Editing a minibinder against a Streptococcus pyogenes transferase

The target was the probable apo-citrate lyase phosphoribosyl-dephospho-CoA transferase from Streptococcus pyogenes serotype M5.

Target sequence: MSKEAYFSGESIQLSDMLRAREERALRQLHLLKEYPEGSLLSVTMNIPGPIKTSPKLLEAFDIVIKAIQTALADDKICYQLRLLPTTGYEYYLITSLPSRDLKLKMIALETELPIGRLMDLDVLVLQNDLPHSISRTVLGGSPRQCFICSKEAKVCGRLRKHSVEEMQTAISKLLHSFFNKDNQSSSSDKTG

Starting binder sequence: MNKYDKEIVEIMKELGMSKKMALYLLEQFREDTNIYYMLEGDYEPYQEYSEEELLEFIEKVYNQ

Computed backbone of the complex, before any changes:
Amino acid sequence: MSKEAYFSGESIQLSDMLRAREERALRQLHLLKEYPEGSLLSVTMNIPGPIKTSPKLLEAFDIVIKAIQTALADDKICYQLRLLPTTGYEYYLITSLPSRDLKLKMIALETELPIGRLMDLDVLVLQNDLPHSISRTVLGGSPRQCFICSKEAKVCGRLRKHSVEEMQTAISKLLHSFFNKDNQSSSSDKTG
Amino acid sequence: MNKYDKEIVEIMKELGMSKKMALYLLEQFREDTNIYYMLEGDYEPYQEYSEEELLEFIEKVYNQ
Repeated sequence: MSKEAYFSGESIQLSDMLRAREERALRQLHLLKEYPEGSLLSVTMNIPGPIKTSPKLLEAFDIVIKAIQTALADDKICYQLRLLPTTGYEYYLITSLPSRDLKLKMIALETELPIGRLMDLDVLVLQNDLPHSISRTVLGGSPRQCFICSKEAKVCGRLRKHSVEEMQTAISKLLHSFFNKDNQSSSSDKTG
Repeated sequence: MNKYDKEIVEIMKELGMSKKMALYLLEQFREDTNIYYMLEGDYEPYQEYSEEELLEFIEKVYNQ
């Protein structure tokens, strides 16, 4: 029931995801070559299961894009692209900010936002003619945590420690809390 | 390589993906919720592989 509110889009196949991942890598490579003096930010959501989209997931995605744009308001933005495929939402941004500085801002943003655990804010550099992400842990950031337990997300993922259903339930709970919390403005006006 | 990883590489070959791209993507998939949590079911855990082991497996599948 609550999962249907957040996972309501088209069901996709593994081959669709693999094609989308190749297309994403090629787009990242193209952007890095077209803007060799710029820094590339590539944004996706970490969504388990064959349904990667819904109106609420898009709303969450757009909130993060807006937060990114606000964080970079004083920096030159050379390119932006927002894609909404059935395989999951994608956002690309090129800025003149150095890659290390961009990554530090993105780590801070991931930490600050309540839904930051759902997001993947990758800063990419060209290495051996392929895009390579800058590690948050190399820059002193903490590893991403699992949605369900206190372990690292990559450890839980590699071990398949949680089912797709458990992961979707945890994400639904996170999003439900986030959207209801945003509706509760702190107002103390007693006039009238 | 487990059954799920074998399926991934077979699909990559069928899509016409280059061996270089396949290796690149497989290196990333060990952390990828979007791929390893695609289907409900009891899939085997991802096992750690070196770059050389991944490349050797890709070569085997692509040269079938």

All structures and effects described here are computed predictions, plausible but not verified by measurement.

Step 1 made the binder edits Lys20Arg, Glu31Asn, Asn34Ser and Pro45Asp. Asn34 had been the most involved, hydrogen bonding to the backbone of target Met45 and Ile47 and resting on Asn46. Our model estimated that the edits did not change binding. Ser34 kept those hydrogen bonds, suggesting that one small polar residue could stand in for another. The starting sequence remained the working design.

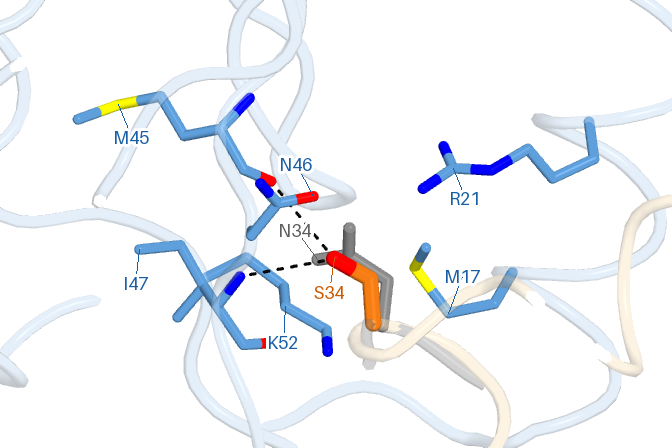
Asn34Ser beside target Met45, Ile47 and Lys52, with the old side chain gray, the new one orange and target residues blue. Only one of the repeated predictions is pictured each time, with dashes for its possible hydrogen bonds; the text follows the consensus of the predictions, so the two can differ.

Step 2 combined Leu25Glu, Asp32Trp, Tyr36Ile and Tyr37Ser. Leu25 had leaned on target Arg21 and Glu22, and Asp32 had paired with that arginine. Tyr36's backbone had bonded to target Arg160, while Tyr37 sat among target Pro48, Gly157, Val164 and Met167. Together, the edits gave a steep decline in predicted binding. The binder could not be placed reliably, so lost aromatic packing and a new negative charge near target Glu22 were only possible causes.

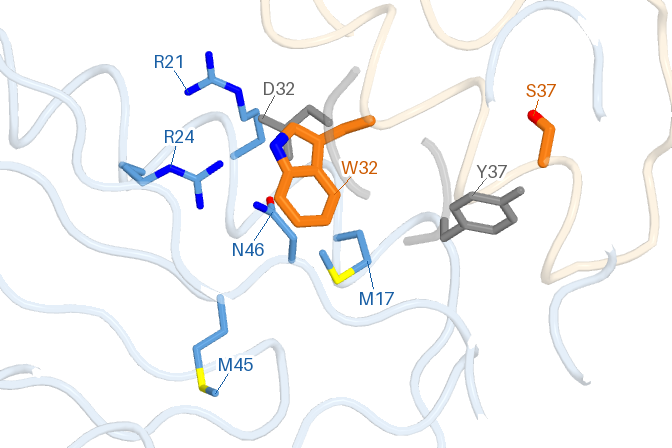
Tyr37Ser and Asp32Trp near target Met17, Arg21 and Asn46, with the old binder laid onto the new pose.

Step 3 tried Gln28Trp in the binder's second helix, where glutamine had hydrogen bonded to target Arg21. Predicted binding seemed level with the working design. The tryptophan lay against target Arg21 and Ser133, but binder Asp32 lost its salt bridge, perhaps offsetting the added packing.

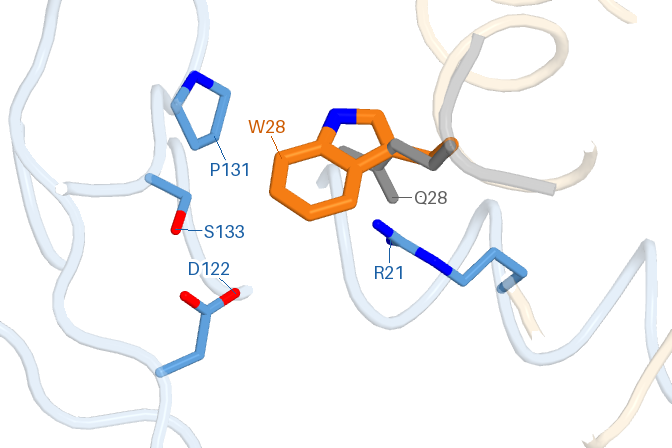
Gln28Trp with target Arg21, Asp122, Pro131 and Ser133.

Step 4 brought Met17Tyr, Asn34Glu, Met38Leu and Tyr43Phe. Asn34 had bonded to the target backbone, and Met38 had filled a patch formed by target Ile12, Gln13, Leu14, Met17 and Pro50. The edited binder was expected to bind as before. Leu38 kept most of that patch, and Glu34 touched target Asn46 and Ile47 without forming a salt bridge, so similar contacts may simply have been exchanged.

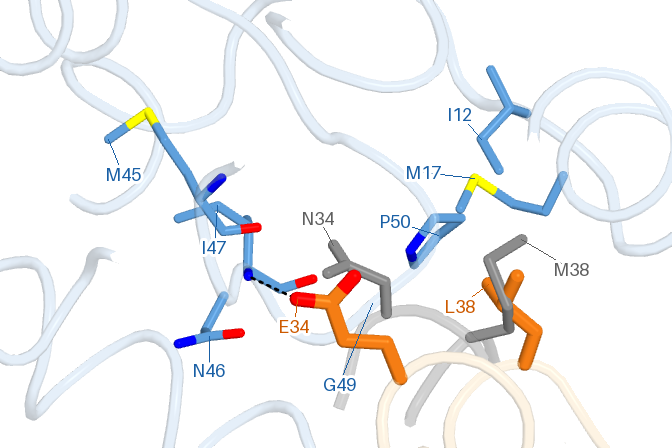
Met38Leu and Asn34Glu among target Ile12, Met17, Asn46, Ile47 and Pro50.

Step 5 made Asn34Glu alone, replacing the third-helix asparagine that had bonded to the backbone of target Met45 and Ile47. Our model estimated that this boosted binding. Glu34 rested on target Asn46 and Ile47 and formed a salt bridge with target Lys52, while binder Glu31 gained one with target Lys154. A longer, negatively charged side chain probably suited the nearby lysine. This variant became the working design.

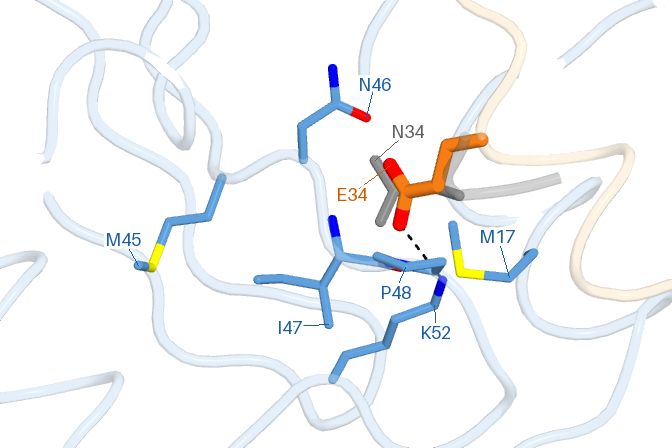
Asn34Glu beside target Asn46, Ile47 and Lys52.

Step 6 introduced Ile8Met, Met21Leu, Ile35Val and Tyr36Asn. Both isoleucines had touched target Leu18, Met21 had covered target Glu22, Ala25 and Leu26, and Tyr36 had met target Arg160. What came out was a decline in predicted binding. The binder shifted, with Leu21 moving to target Leu130 and Pro131 and Met8 only grazing Leu18. Side-chain shape may have mattered as much as hydrophobicity, though no single edit could be blamed.

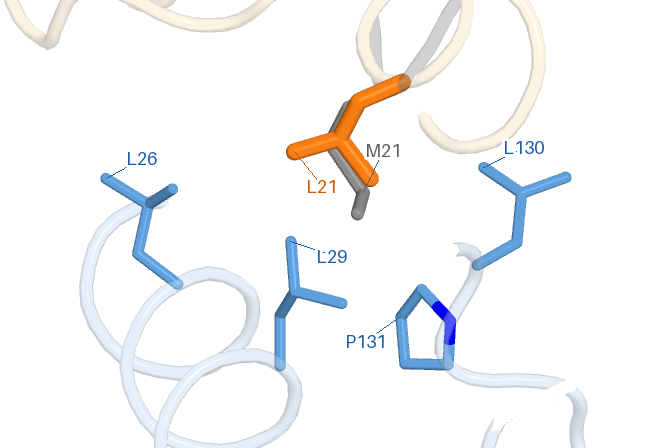
Met21Leu near target Leu26, Leu130 and Pro131, with the old binder laid onto the new pose.

Step 7 tested Tyr4Glu, Tyr24Ile, Glu34Phe and Tyr43His. Tyr4 had touched target Arg160, Tyr24 had lain on target Ala25, Leu130 and Pro131, and Glu34 had paired with target Lys52. Computed binding strength looked level with the working design. Ile24 made no lasting contact, but Glu4 paired with target Arg160 and Phe34 reached target Pro48 and Met167. Gains and losses may have cancelled.

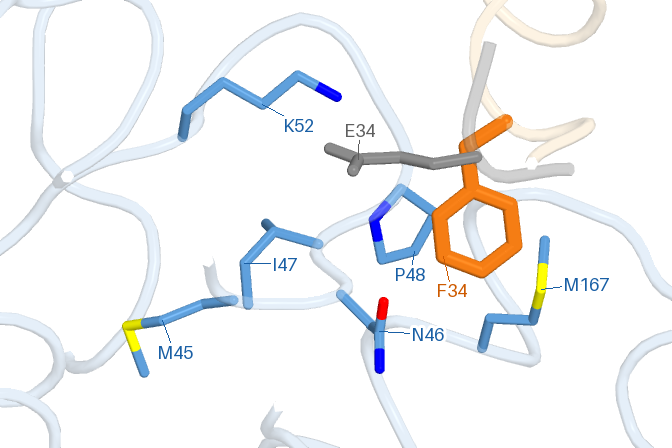
Glu34Phe among target Asn46, Ile47, Pro48 and Met167.

Step 8 made Met17Ile, Phe29Ala, Met38Phe and Tyr43Pro. Phe29 had pressed against target Leu18 and Arg21, and Met38 against the patch around target Pro50. The binder was predicted to hold the target as before. Ala29 hardly reached the target, while Phe38 extended to target Gly49 and Lys52. Either the ring at binder position 29 was dispensable or the other edits compensated.

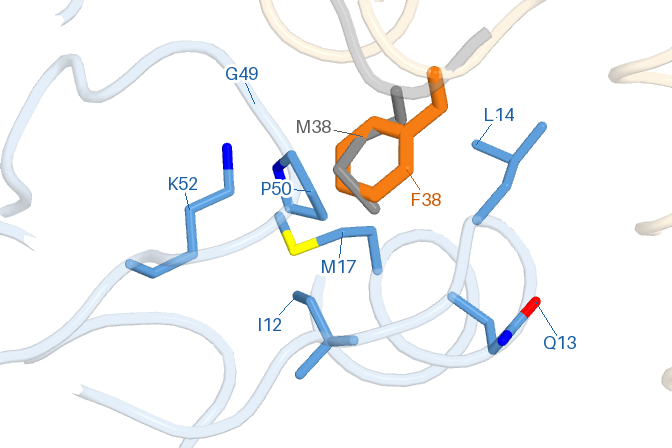
Met38Phe among target Ile12, Leu14, Met17, Pro50 and Lys52.

Step 9 combined Tyr4Asp, Met17Ile, Thr33Gly and Met38Leu. The old residues had touched, respectively, target Arg160, Glu22, the Lys154 region and the Pro50 patch. Our model estimated a slight boost in binding. Asp4 formed a salt bridge with target Arg160, Ile17 and Leu38 stayed on their patches, and Gly33 made little contact. The new charge pair may have helped, although glutamate had made the same pair in step 7 without a net gain. All four edits were carried forward.

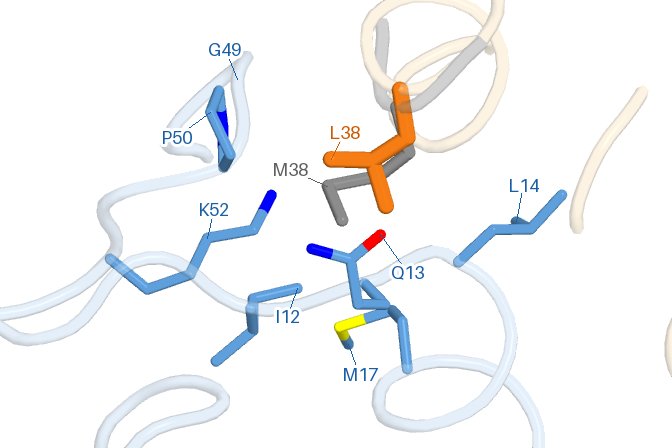
Met38Leu with target Ile12, Met17, Gly49 and Pro50.

Step 10 tried Leu15Asn, Phe29Asp, Glu34Met and Tyr36Glu. Leu15 and Phe29 had lined the target helix between Ser15 and Arg21, Glu34 had paired with target Lys52, and Tyr36 had contacted target Gly157, Arg158 and Arg160. Introducing them produced a large drop in modelled binding. The binder moved, with Glu36 now taking target Lys52 and Met34 lying on target Arg21. Putting polar or charged groups into packed positions plausibly disrupted the fit.

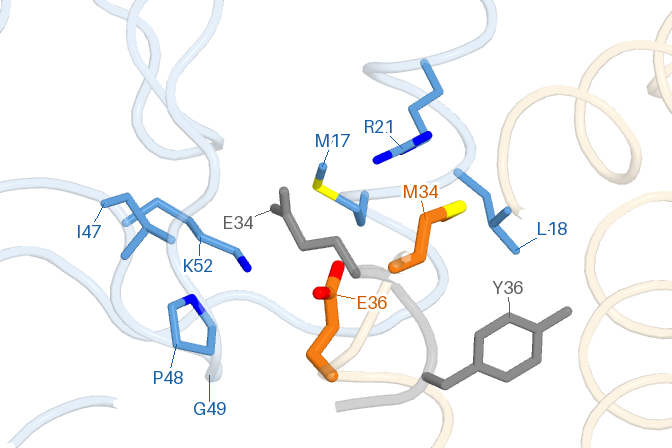
Glu34Met and Tyr36Glu near target Arg21, Gly49 and Lys52.

Step 11 brought Ile11Thr, Phe29Ala, Tyr43Pro and Tyr46Asp. Ile11 had touched target Leu14, Ser15 and Leu18, Phe29 target Leu18 and Arg21, and both tyrosines target Arg158 and Leu159. Predicted binding seemed slightly higher than for the working design. Thr11 kept the same neighbors, Ala29 gave up most contact, Pro43 lay on target Leu159 and Arg160, and Asp46 paired with target Arg158. A better fit to this basic surface was one possible reason, but no edit was isolated. All four joined the working design.

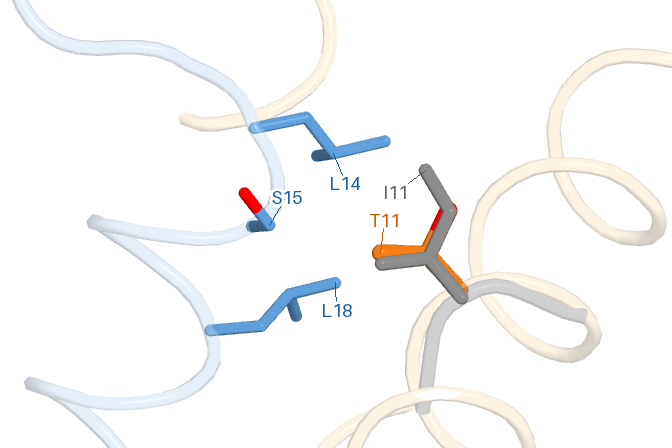
Ile11Thr against target Leu14, Ser15 and Leu18.

Step 12 made Asp32Tyr, replacing a salt bridge partner of target Arg21. The binder was expected to bind as readily as before. Tyr32 touched target Asp120 and hydrogen bonded to Asp122, while binder Glu34 picked up the arginine, which may have covered the loss.

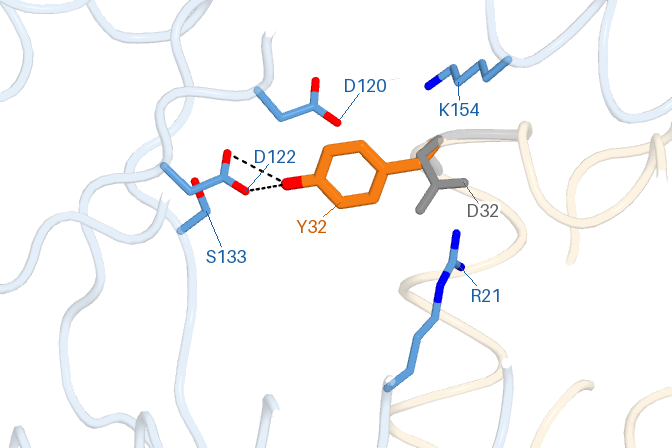
Asp32Tyr near target Arg21, Asp120 and Asp122.

Step 13 tried the reversal Asp46Tyr, where the aspartate had paired with target Arg158. Our model estimated no change in binding. Tyr46 hydrogen bonded to the same arginine and lay against target Val155 and Leu159. Either residue seemed to serve, so this salt bridge alone was unlikely to explain step 11.

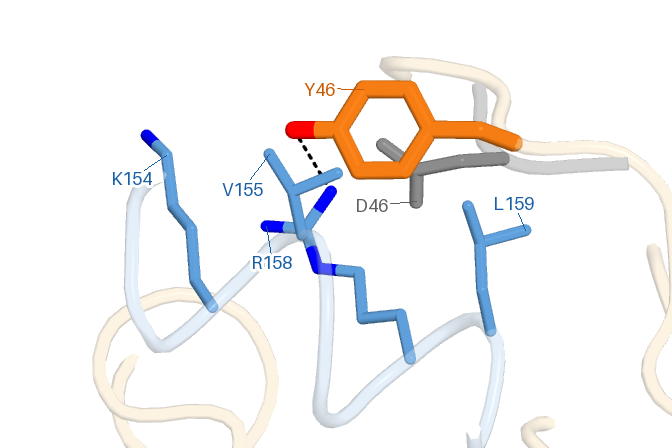
Asp46Tyr beside target Val155, Arg158 and Leu159.

Step 14 combined Glu31Asp, Glu34Asn, Leu38Met and Asp42Glu. Glu31 had paired with target Lys154 and Glu34 with target Lys52, while Leu38 sat by target Pro50. The result was no shift in predicted binding. Asp31 kept its salt bridge, Asn34 made only faint contact, and Met38 added target Gln13 and Leu14. That packing may have compensated, or glutamate's advantage in step 5 may have depended on the surrounding sequence.

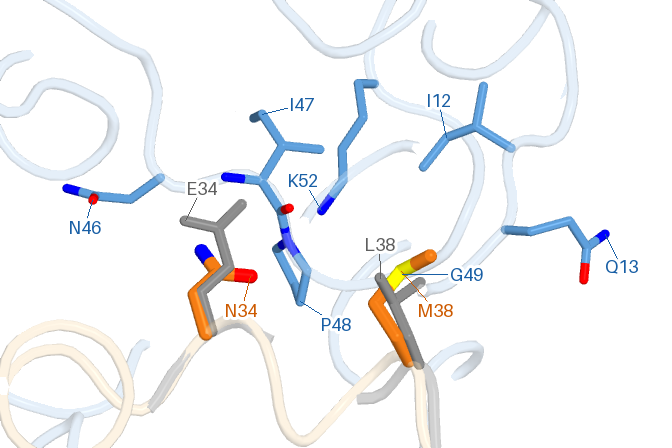
Leu38Met and Glu34Asn near target Ile12, Gln13, Ile47 and Lys52.

Step 15 introduced Met21Gly, Tyr24Phe, Tyr36Gln and Glu48Trp. Met21 and Tyr24 had met around target Ala25, with the tyrosine also bonding to the backbone of target Pro131. Tyr36 had leaned on target Arg158, and Glu48 had formed a salt bridge to it. Computed binding appeared far lower than for the working design. No dependable bound arrangement emerged to explain this, though glycine would remove packing and could loosen the second helix.

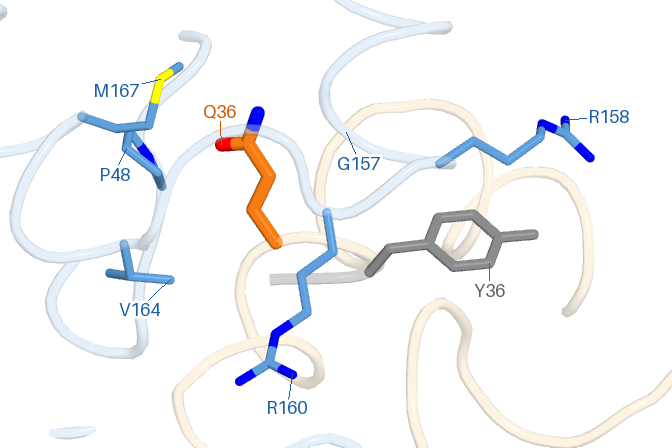
Tyr36Gln with target Gly157, Arg158 and Arg160.

Step 16 tested Asp4Phe, Asp42Glu, Asp46Tyr and Phe57Leu. Asp4 and Asp46 had paired with target Arg160 and Arg158, while the other two had little or no contact. The binder was predicted to bind as before. Phe4 and Tyr46 lay against those same arginines, suggesting that aromatic rings could substitute for charge pairs here.

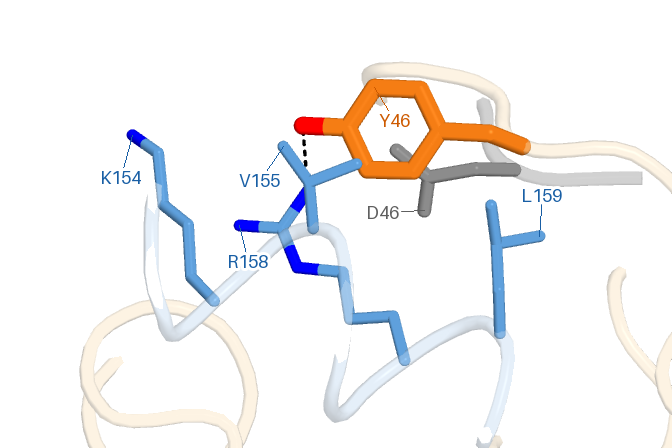
Asp46Tyr near target Lys154, Val155, Arg158 and Leu159.

Step 17 made Leu38Ile, where leucine had touched target Ile12, Met17, Gly49 and Pro50. Our model estimated that binding stayed the same. Ile38 settled on target Leu14 and Met17 instead, consistent with a patch that accepted several hydrophobic shapes.

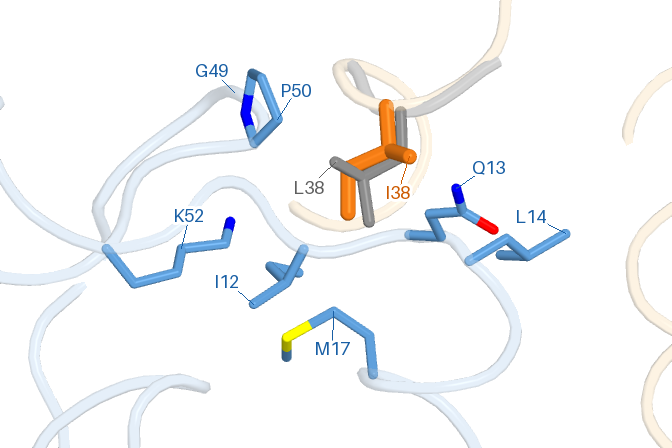
Leu38Ile among target Ile12, Leu14, Met17 and Pro50.

Step 18 brought Asp4Gln, Gln28Glu, Glu31Asp and Gly41Trp. Asp4 and the backbone of Gly41 had engaged target Arg160, Gln28 had brushed target Arg21, and Glu31 had paired with target Lys154. These edits yielded no shift in modelled binding. Gln4 lost contact, but Glu28 formed salt bridges with target Arg21 and Arg24, and Trp41 covered target Arg160, His162 and Ser163. The trade was apparently even.

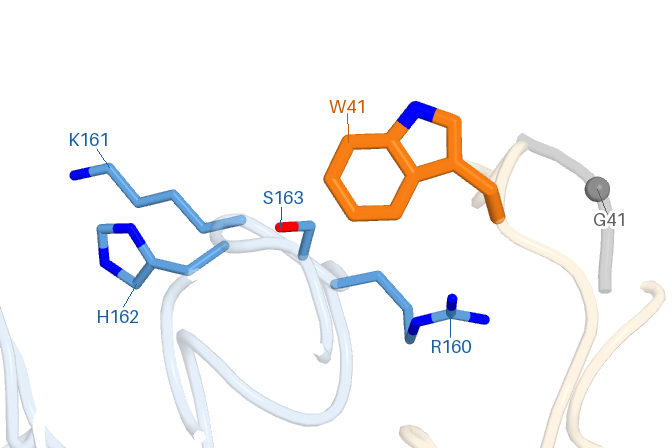
Gly41Trp beside target Arg160, His162 and Ser163.

Step 19 reversed a charge with Lys20Glu. The lysine had rested on target Leu130 and hydrogen bonded to the backbone of Asn128. Predicted binding seemed level with the working design. Glu20 kept the leucine contact without the hydrogen bond, suggesting that neither that bond nor the positive charge mattered much.

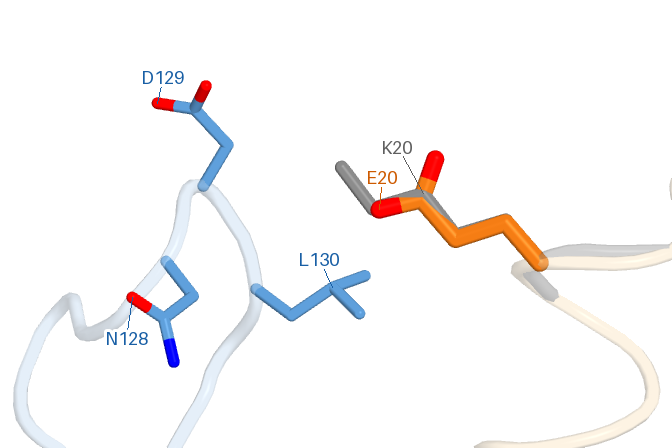
Lys20Glu near target Asn128, Asp129 and Leu130.

The best design overall was the one from step 11, with predicted binding far better than the start. It carried Tyr4Asp, Ile11Thr, Met17Ile, Phe29Ala, Thr33Gly, Asn34Glu, Met38Leu, Tyr43Pro and Tyr46Asp.

Final binder sequence: MNKDDKEIVETMKELGISKKMALYLLEQAREDGEIYYLLEGDPEPDQEYSEEELLEFIEKVYNQ

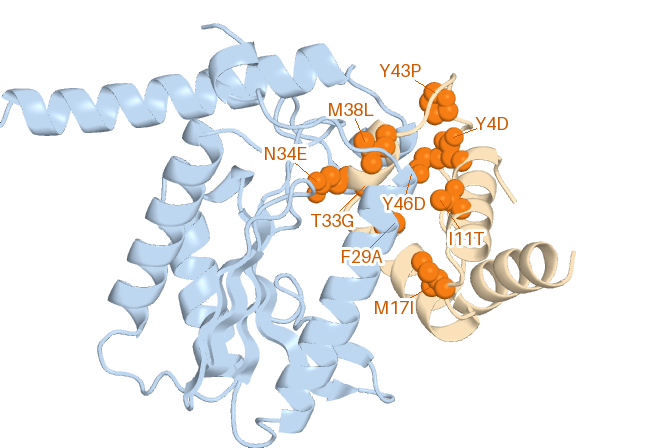
The whole final complex, with the target pale blue, the binder pale orange and side chains that differ from the start as orange spheres.

The predictions favored a largely hydrophobic binder face along the target helix from Leu14 to Leu26, supplied by Ile8, Met21, Tyr24, Leu25 and Ile35. Binder Tyr36 and Tyr37 covered the region around target Gly157 and Arg160. Binder position 38 accepted methionine, leucine, isoleucine or phenylalanine, and position 29 could be as small as alanine.

Around that core, the predictions favored acidic binder residues facing the target's positive charges: Asp4 at Arg160, Glu31 at Lys154, Asp32 at Arg21, Glu34 at Lys52, and Asp46 and Glu48 at Arg158. Only Asn34Glu improved predicted binding as a lone edit, and even that glutamate was replaceable alongside other changes. Aromatic residues were also tolerated at binder positions 4, 32, 34 and 46.

The predictions disfavored combinations that stripped or reshaped the core or pushed charge into it. Every variant that fell behind had replaced binder Tyr36, always along with other packed residues such as Leu15, Met21, Leu25 or Tyr37. Their separate contributions remained unresolved, so the cautious choice was to keep them all and vary the edges.